The target is 7,8-dihydroneopterin aldolase from Bacteroidota, possibly a single domain of it.

Target sequence: MGRIILKGMQFKSHIGVYDFEQQYGNNFRVDIEVESDIVNGATDQLEATIDYSSIYSITQGVMEQPCKLIEFAAKNIMDRLVAAQLTGTYTKVIVTKLHPPLGSAVEEVSIALEWTKKVL

Starting binder: NNNVSISASGKKRVKTPKVQRKVDRKFRKLRREGASEDDAISRAMSSVFFNVDEAKEEAAGEGDPENTELLFNVAGHTITLPYADVLKHQ

Backbone model:
Amino acid sequence: MGRIILKGMQFKSHIGVYDFEQQYGNNFRVDIEVESDIVNGATDQLEATIDYSSIYSITQGVMEQPCKLIEFAAKNIMDRLVAAQLTGTYTKVIVTKLHPPLGSAVEEVSIALEWTKKVL
Amino acid sequence: NNNVSISASGKKRVKTPKVQRKVDRKFRKLRREGASEDDAISRAMSSVFFNVDEAKEEAAGEGDPENTELLFNVAGHTITLPYADVLKHQ
Repeated sequence: MGRIILKGMQFKSHIGVYDFEQQYGNNFRVDIEVESDIVNGATDQLEATIDYSSIYSITQGVMEQPCKLIEFAAKNIMDRLVAAQLTGTYTKVIVTKLHPPLGSAVEEVSIALEWTKKVL
Repeated sequence: NNNVSISASGKKRVKTPKVQRKVDRKFRKLRREGASEDDAISRAMSSVFFNVDEAKEEAAGEGDPENTELLFNVAGHTITLPYADVLKHQ
């Protein structure tokens, strides 16, 4: 049982509720972790890992689409990972908005979503 | 009043000179640090929410927050914020 981690994926995205955010964009960081029993290093074959290139491509595709809420972007990423069977036994998606339009004590705002494979 | 005008939609537009100067300072700082123009505009406008007390002071008595916009000029672009949205942040 191992974990693939895409940490610190950076995007300029037009996500936010204010017109200036939609027009000029904001900076975001996305972190994704996938736990799977196929991630074990048992062989030097591609089948012994999760396709993290596809995880990145899905994430990029979602972050390229304008929307209002980081929660919606995070859910879209998770839903597409599930549909692509890239979520293993456990997946965590964190979308972080840098420099949000909030009080000066707030450097960033994140939403974290978790997904766990149901055991039958 | 030099700081007040009416938009085409009938909303009151209110200038906040002290907050505008802080926005300008933030924009220039970000540009010196290498931020793109778009990034510097967005981050400078986000900093209005660091200055809510000053914005309230400068816009005091200017009318219904639901029909009032704060007016800024950044890098030659006219940018507005709904005053009601500024009031609900600290």

All structures and binding outcomes here are computed predictions, with no measurements behind them.

Is the binder mutation F50D predicted to be a downgrade from the starting sequence?

Result: No, an upgrade. F50, in helix 2, lies against the target's L102, G103 and S104. Aspartate gives up L102 but hydrogen-bonds to the backbone and side chain of S104, suggesting that this stretch of loop suits a small hydrogen-bond acceptor. This variant becomes the parent sequence.

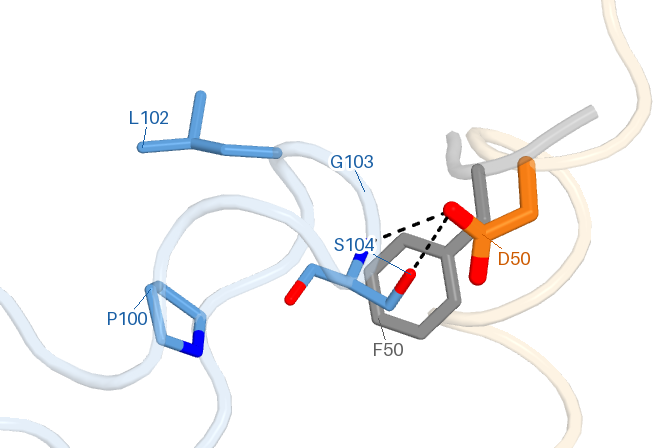
F50D beside the target's P100 and L102 to S104, with the old side chain gray, the new one orange and target residues blue. The close-ups each come from a single predicted structure, whose polar contacts are dashed; a bond that most other predictions lack is treated as absent in the text.

What does H77K do to predicted binding?

Result: Nothing notable. Histidine and lysine at this strand 4 position both rest against the target's Y24, so the lysine's hydrocarbon stem may substitute for the ring. The parent sequence keeps H77.

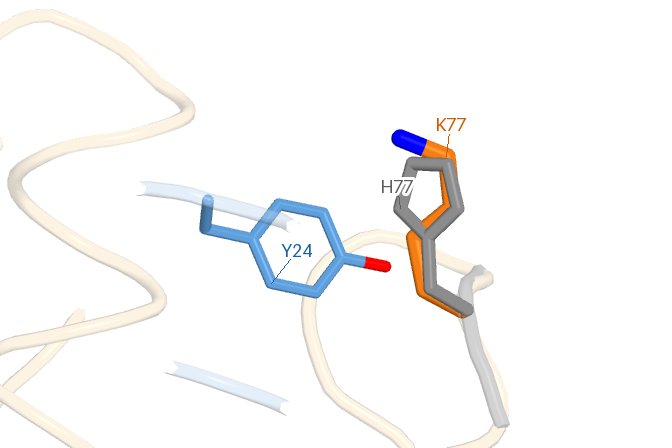
H77K beside the target's Y24.

Is the D38I version expected to bind better than the parent sequence?

Result: No, far worse. D38, in helix 2, forms a salt bridge with the target's K12 and touches its Y24. With isoleucine, no reliable bound arrangement emerges. Losing the charge pair is a plausible cause, and D38 stays.

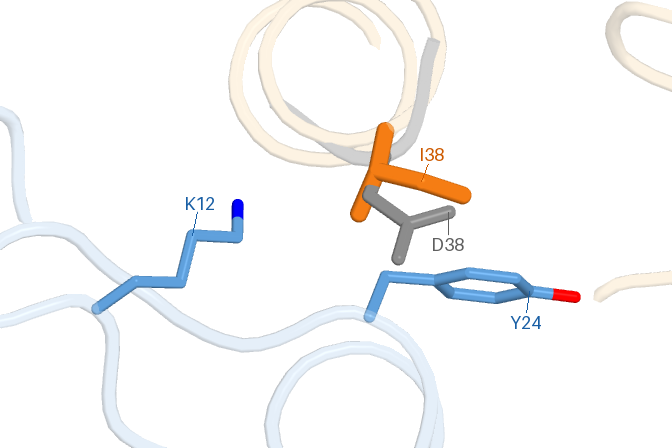
D38I with the target's K12 and Y24.

Should F49K with I79T be considered a predicted downgrade?

Result: Yes, a large one. F49, in helix 2, nestles against the target's Y18, P101 and L102. Lysine keeps the L102 contact and hydrogen-bonds to Y18 and the P101 backbone. In strand 4, threonine meets the target's F20, whereas I79 meets Y24. Both mutations reduce hydrophobic surface, but their effects cannot be separated. Neither is kept.

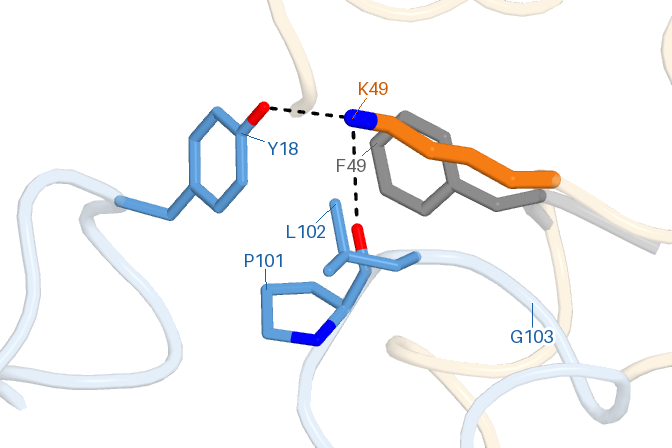
F49K among the target's Y18, P101, L102 and G103.

How does F49Y affect modelled binding?

Result: It weakens it greatly. Tyrosine preserves the contacts with the target's Y18, P101 and L102 and adds a hydrogen bond to Y18, so the contacts alone do not explain the drop. The hydroxyl may be awkward to accommodate in this largely nonpolar spot. F49 stays.

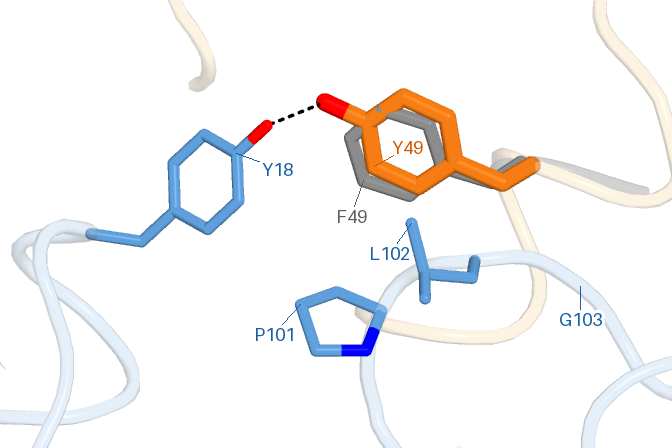
F49Y among the target's Y18, P101, L102 and G103.

Does H89T make a better predicted binder than the parent sequence?

Result: No, they are on par. H89, in a loop near the binder's end, leans on the target's L102, which threonine only grazes. That contact seems to contribute little, and the parent sequence is unchanged.

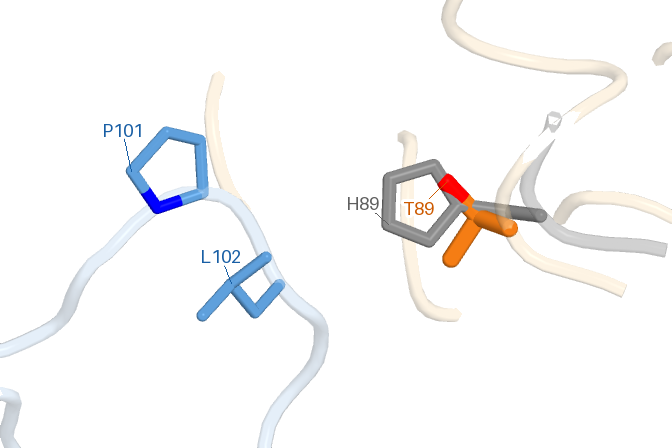
H89T near the target's P101 and L102.

Is S46T with F49L a step down in predicted binding?

Result: Yes, a steep one. In helix 2, threonine maintains the contact of S46 with the target's P101. Leucine at 49 also reaches P101 but loses Y18 and L102. That lost coverage is a likely cause, though the extra methyl at 46 could contribute. Both mutations are dropped.

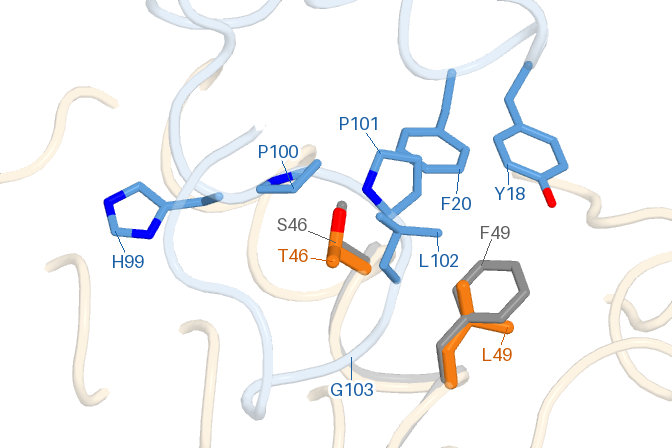
S46T and F49L beside the target's Y18, F20 and H99 to G103.

What is F49H expected to do to binding?

Result: It weakens it. Histidine still touches the target's P101 and L102, but a hydrogen bond replaces the packing against Y18. A smaller, more polar ring appears to fit this patch less well than phenylalanine, which is retained.

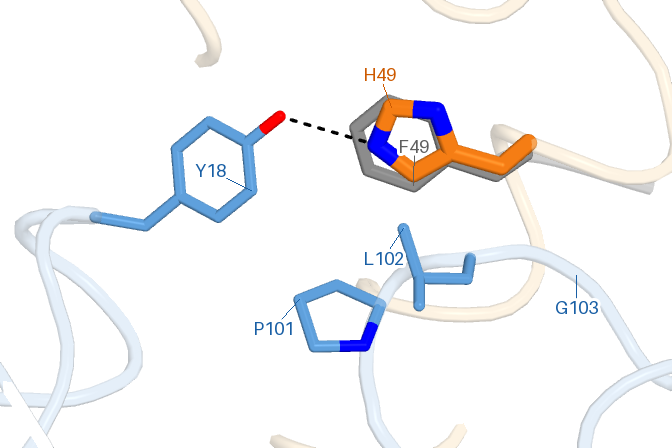
F49H among the target's Y18, P101, L102 and G103.

Is the I79M version a better binder in the predictions?

Result: No, a poorer one. Methionine contacts the target's Y24 as isoleucine does, and the binder's D85 gains a hydrogen bond to the target's Y18, so the contacts leave the loss unexplained. Isoleucine's branched shape, well suited to strands, may matter. I79 stays.

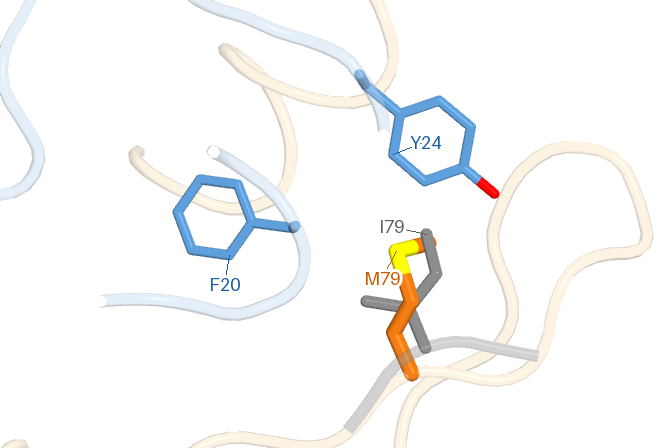
I79M near the target's F20 and Y24.

Does I41L with F49V count as a predicted downgrade?

Result: Yes, by a wide margin. Leucine at 41, in helix 2, preserves isoleucine's contact with the target's Y24. Valine at 49 holds the target's P101 and L102 but falls short of Y18. The missing ring may be responsible, although I41L is not tested alone. Neither carries forward.

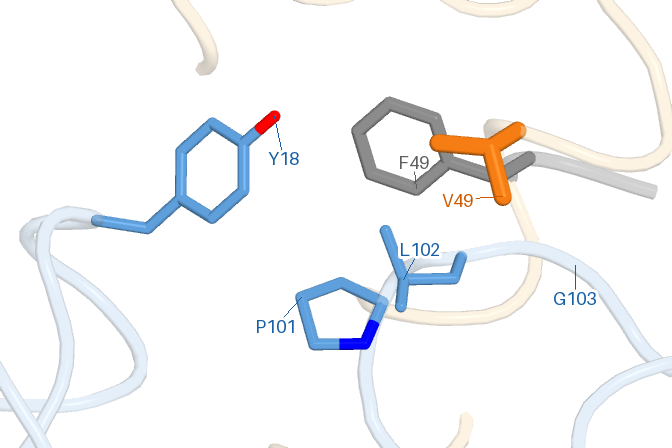
F49V among the target's Y18, P101, L102 and G103.

What happens to computed binding with D50K?

Result: It weakens. The hydrogen bonds from D50 to the target's S104 disappear, and lysine merely brushes L102, G103, S104 and V106. Elsewhere, the binder's D39 gains a salt bridge with the target's K12, and its H89 meets the target's G103, evidently without compensating. A short acceptor again looks preferable at 50, so D50 remains.

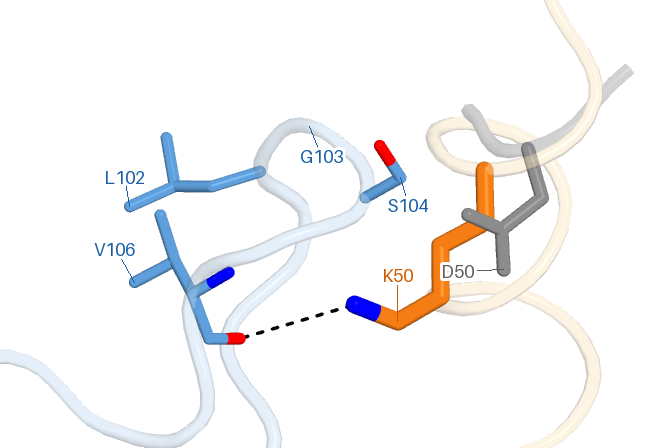
D50K beside the target's L102, G103, S104 and V106.

Is D39T with M45Q expected to outperform the parent sequence?

Result: No, they are about level. Both positions lie in helix 2. D39 skims the target's K12 and N27, threonine skims N27 and H99, and glutamine at 45 keeps methionine's contact with the target's F20.

The binder's S46 gains hydrogen bonds to the target backbone at P100, L102 and G103. Meanwhile, its D38 and I41 lose the target's Y24, and its S42 loses the bond to the target's G25. These shifts may cancel out. The parent sequence stands.

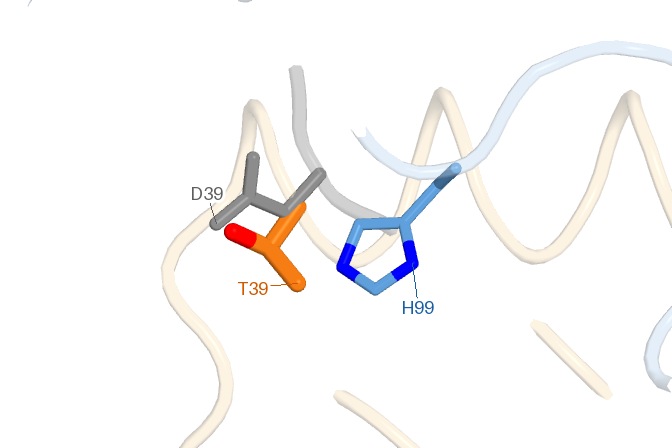
D39T near the target's H99, with the old binder laid onto the new pose.

Should V74I with D85P be regarded as a downgrade in modelled binding?

Result: No, an upgrade. Position 74, in strand 3, has no lasting target contact with either side chain. At 85, in helix 3, proline rests against the target's Y18 as aspartate does. The binder's H89 gains a hydrogen bond to the target's L102 backbone, while its H77 leaves the target's Y24.

Proline may offer Y18 a better nonpolar surface, or isoleucine may steady the binder's fold, but neither can be credited alone. Both enter the parent sequence.

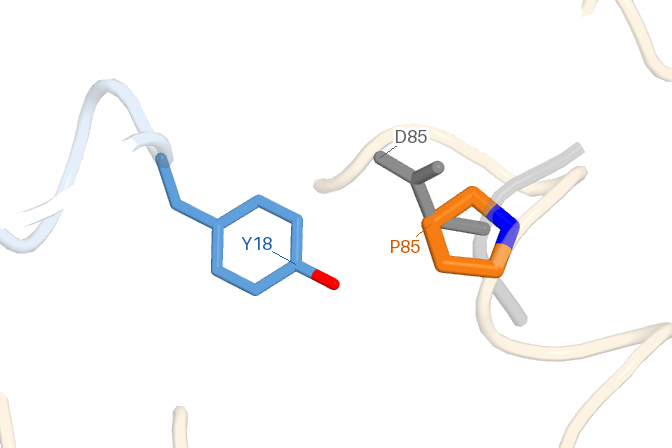
D85P beside the target's Y18.

What does I79W do to predicted binding?

Result: It weakens it sharply. Tryptophan reaches the target's F20 as well as Y24, and the binder's S46 gains hydrogen bonds to the target's P100 and G103 backbone. However, the binder's S42 loses its bonds to the target's G25 and N26, and its D38 trades packing against Y24 for packing against K12. The bulky ring may push helix 2 out of place. I79 is kept.

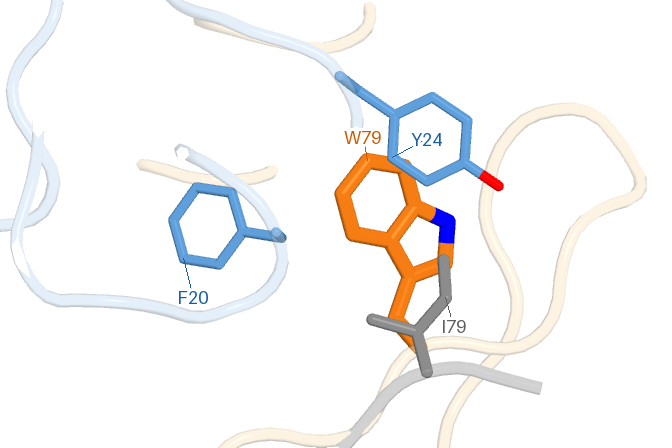
I79W beside the target's F20 and Y24.

Is the F49A version predicted to be the better binder?

Result: No, it is poorer. Alanine retains only the target's L102, losing Y18 and P101. The binder's R43 and H89 lose hydrogen bonds to the target's H99 and L102, and its P85 leaves Y18, although its H77 regains the target's Y24. F49 therefore seems to support the surrounding interface too, and it stays.

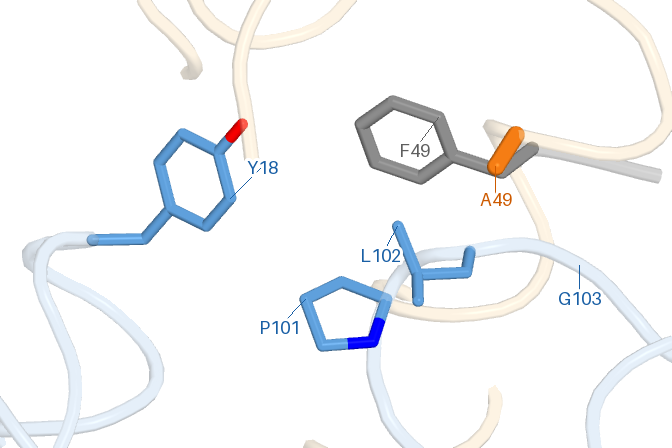
F49A among the target's Y18, P101, L102 and G103.

Is D38V with P85K a predicted step backward?

Result: Yes, a large one. Valine still touches the target's Y24 but cannot form the salt bridge with K12. Lysine at 85 maintains contact with the target's Y18, and the binder's R43 loses its hydrogen bond to the target's H99. The earlier D38I result points toward the missing charge, though P85K may contribute. Both are discarded.

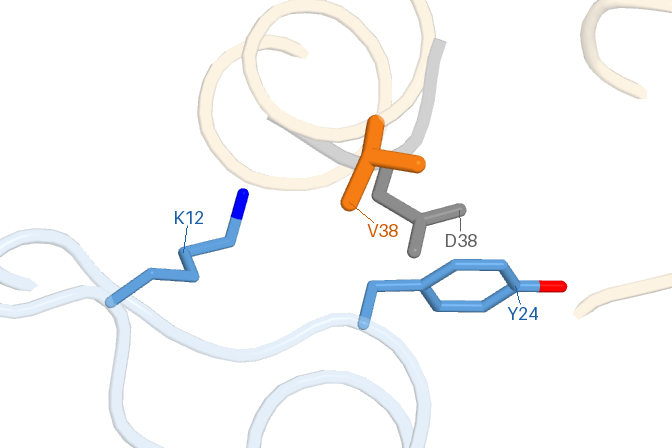
D38V with the target's K12 and Y24.

The best design carries F50D, V74I and D85P. It has a confidently modelled interface and is predicted to bind far better than the start.

Final binder: NNNVSISASGKKRVKTPKVQRKVDRKFRKLRREGASEDDAISRAMSSVFDNVDEAKEEAAGEGDPENTELLFNIAGHTITLPYAPVLKHQ

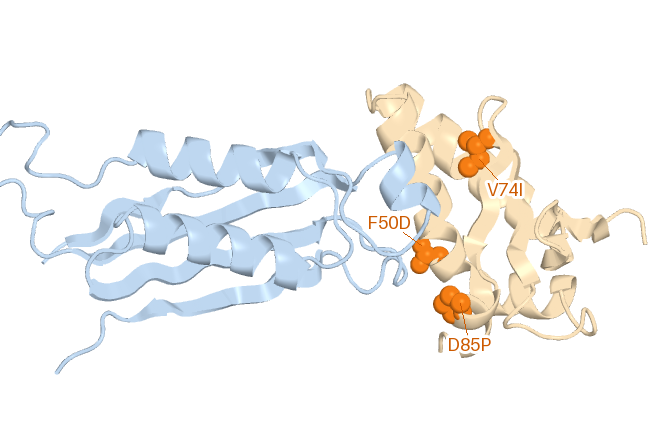
The final complex, with the target pale blue, the binder pale orange and side chains that differ from the start as orange spheres.

For this target, the predictions favor a helix 2 with an acidic residue at 38 facing the target's K12, phenylalanine at 49 against Y18, P101 and L102, and aspartate at 50 to hydrogen-bond with S104. They also favor isoleucine at binder position 79 against the target's Y24, and proline at 85 beside Y18 when paired with isoleucine at 74.

The binder's S42 and R43 supply hydrogen bonds to the target's G25, N26 and H99, and its L81 covers Y18 and F20, but these positions are never varied. Binder positions 77 and 89 tolerate the changes tried, as do 39 and 45 together.

The predictions disfavor branched nonpolar residues at 38, every tested replacement of F49, lysine at 50, and methionine or tryptophan at 79. An added hydrogen bond is not enough by itself: those from position 49 to the target's Y18 all come with weaker predicted binding.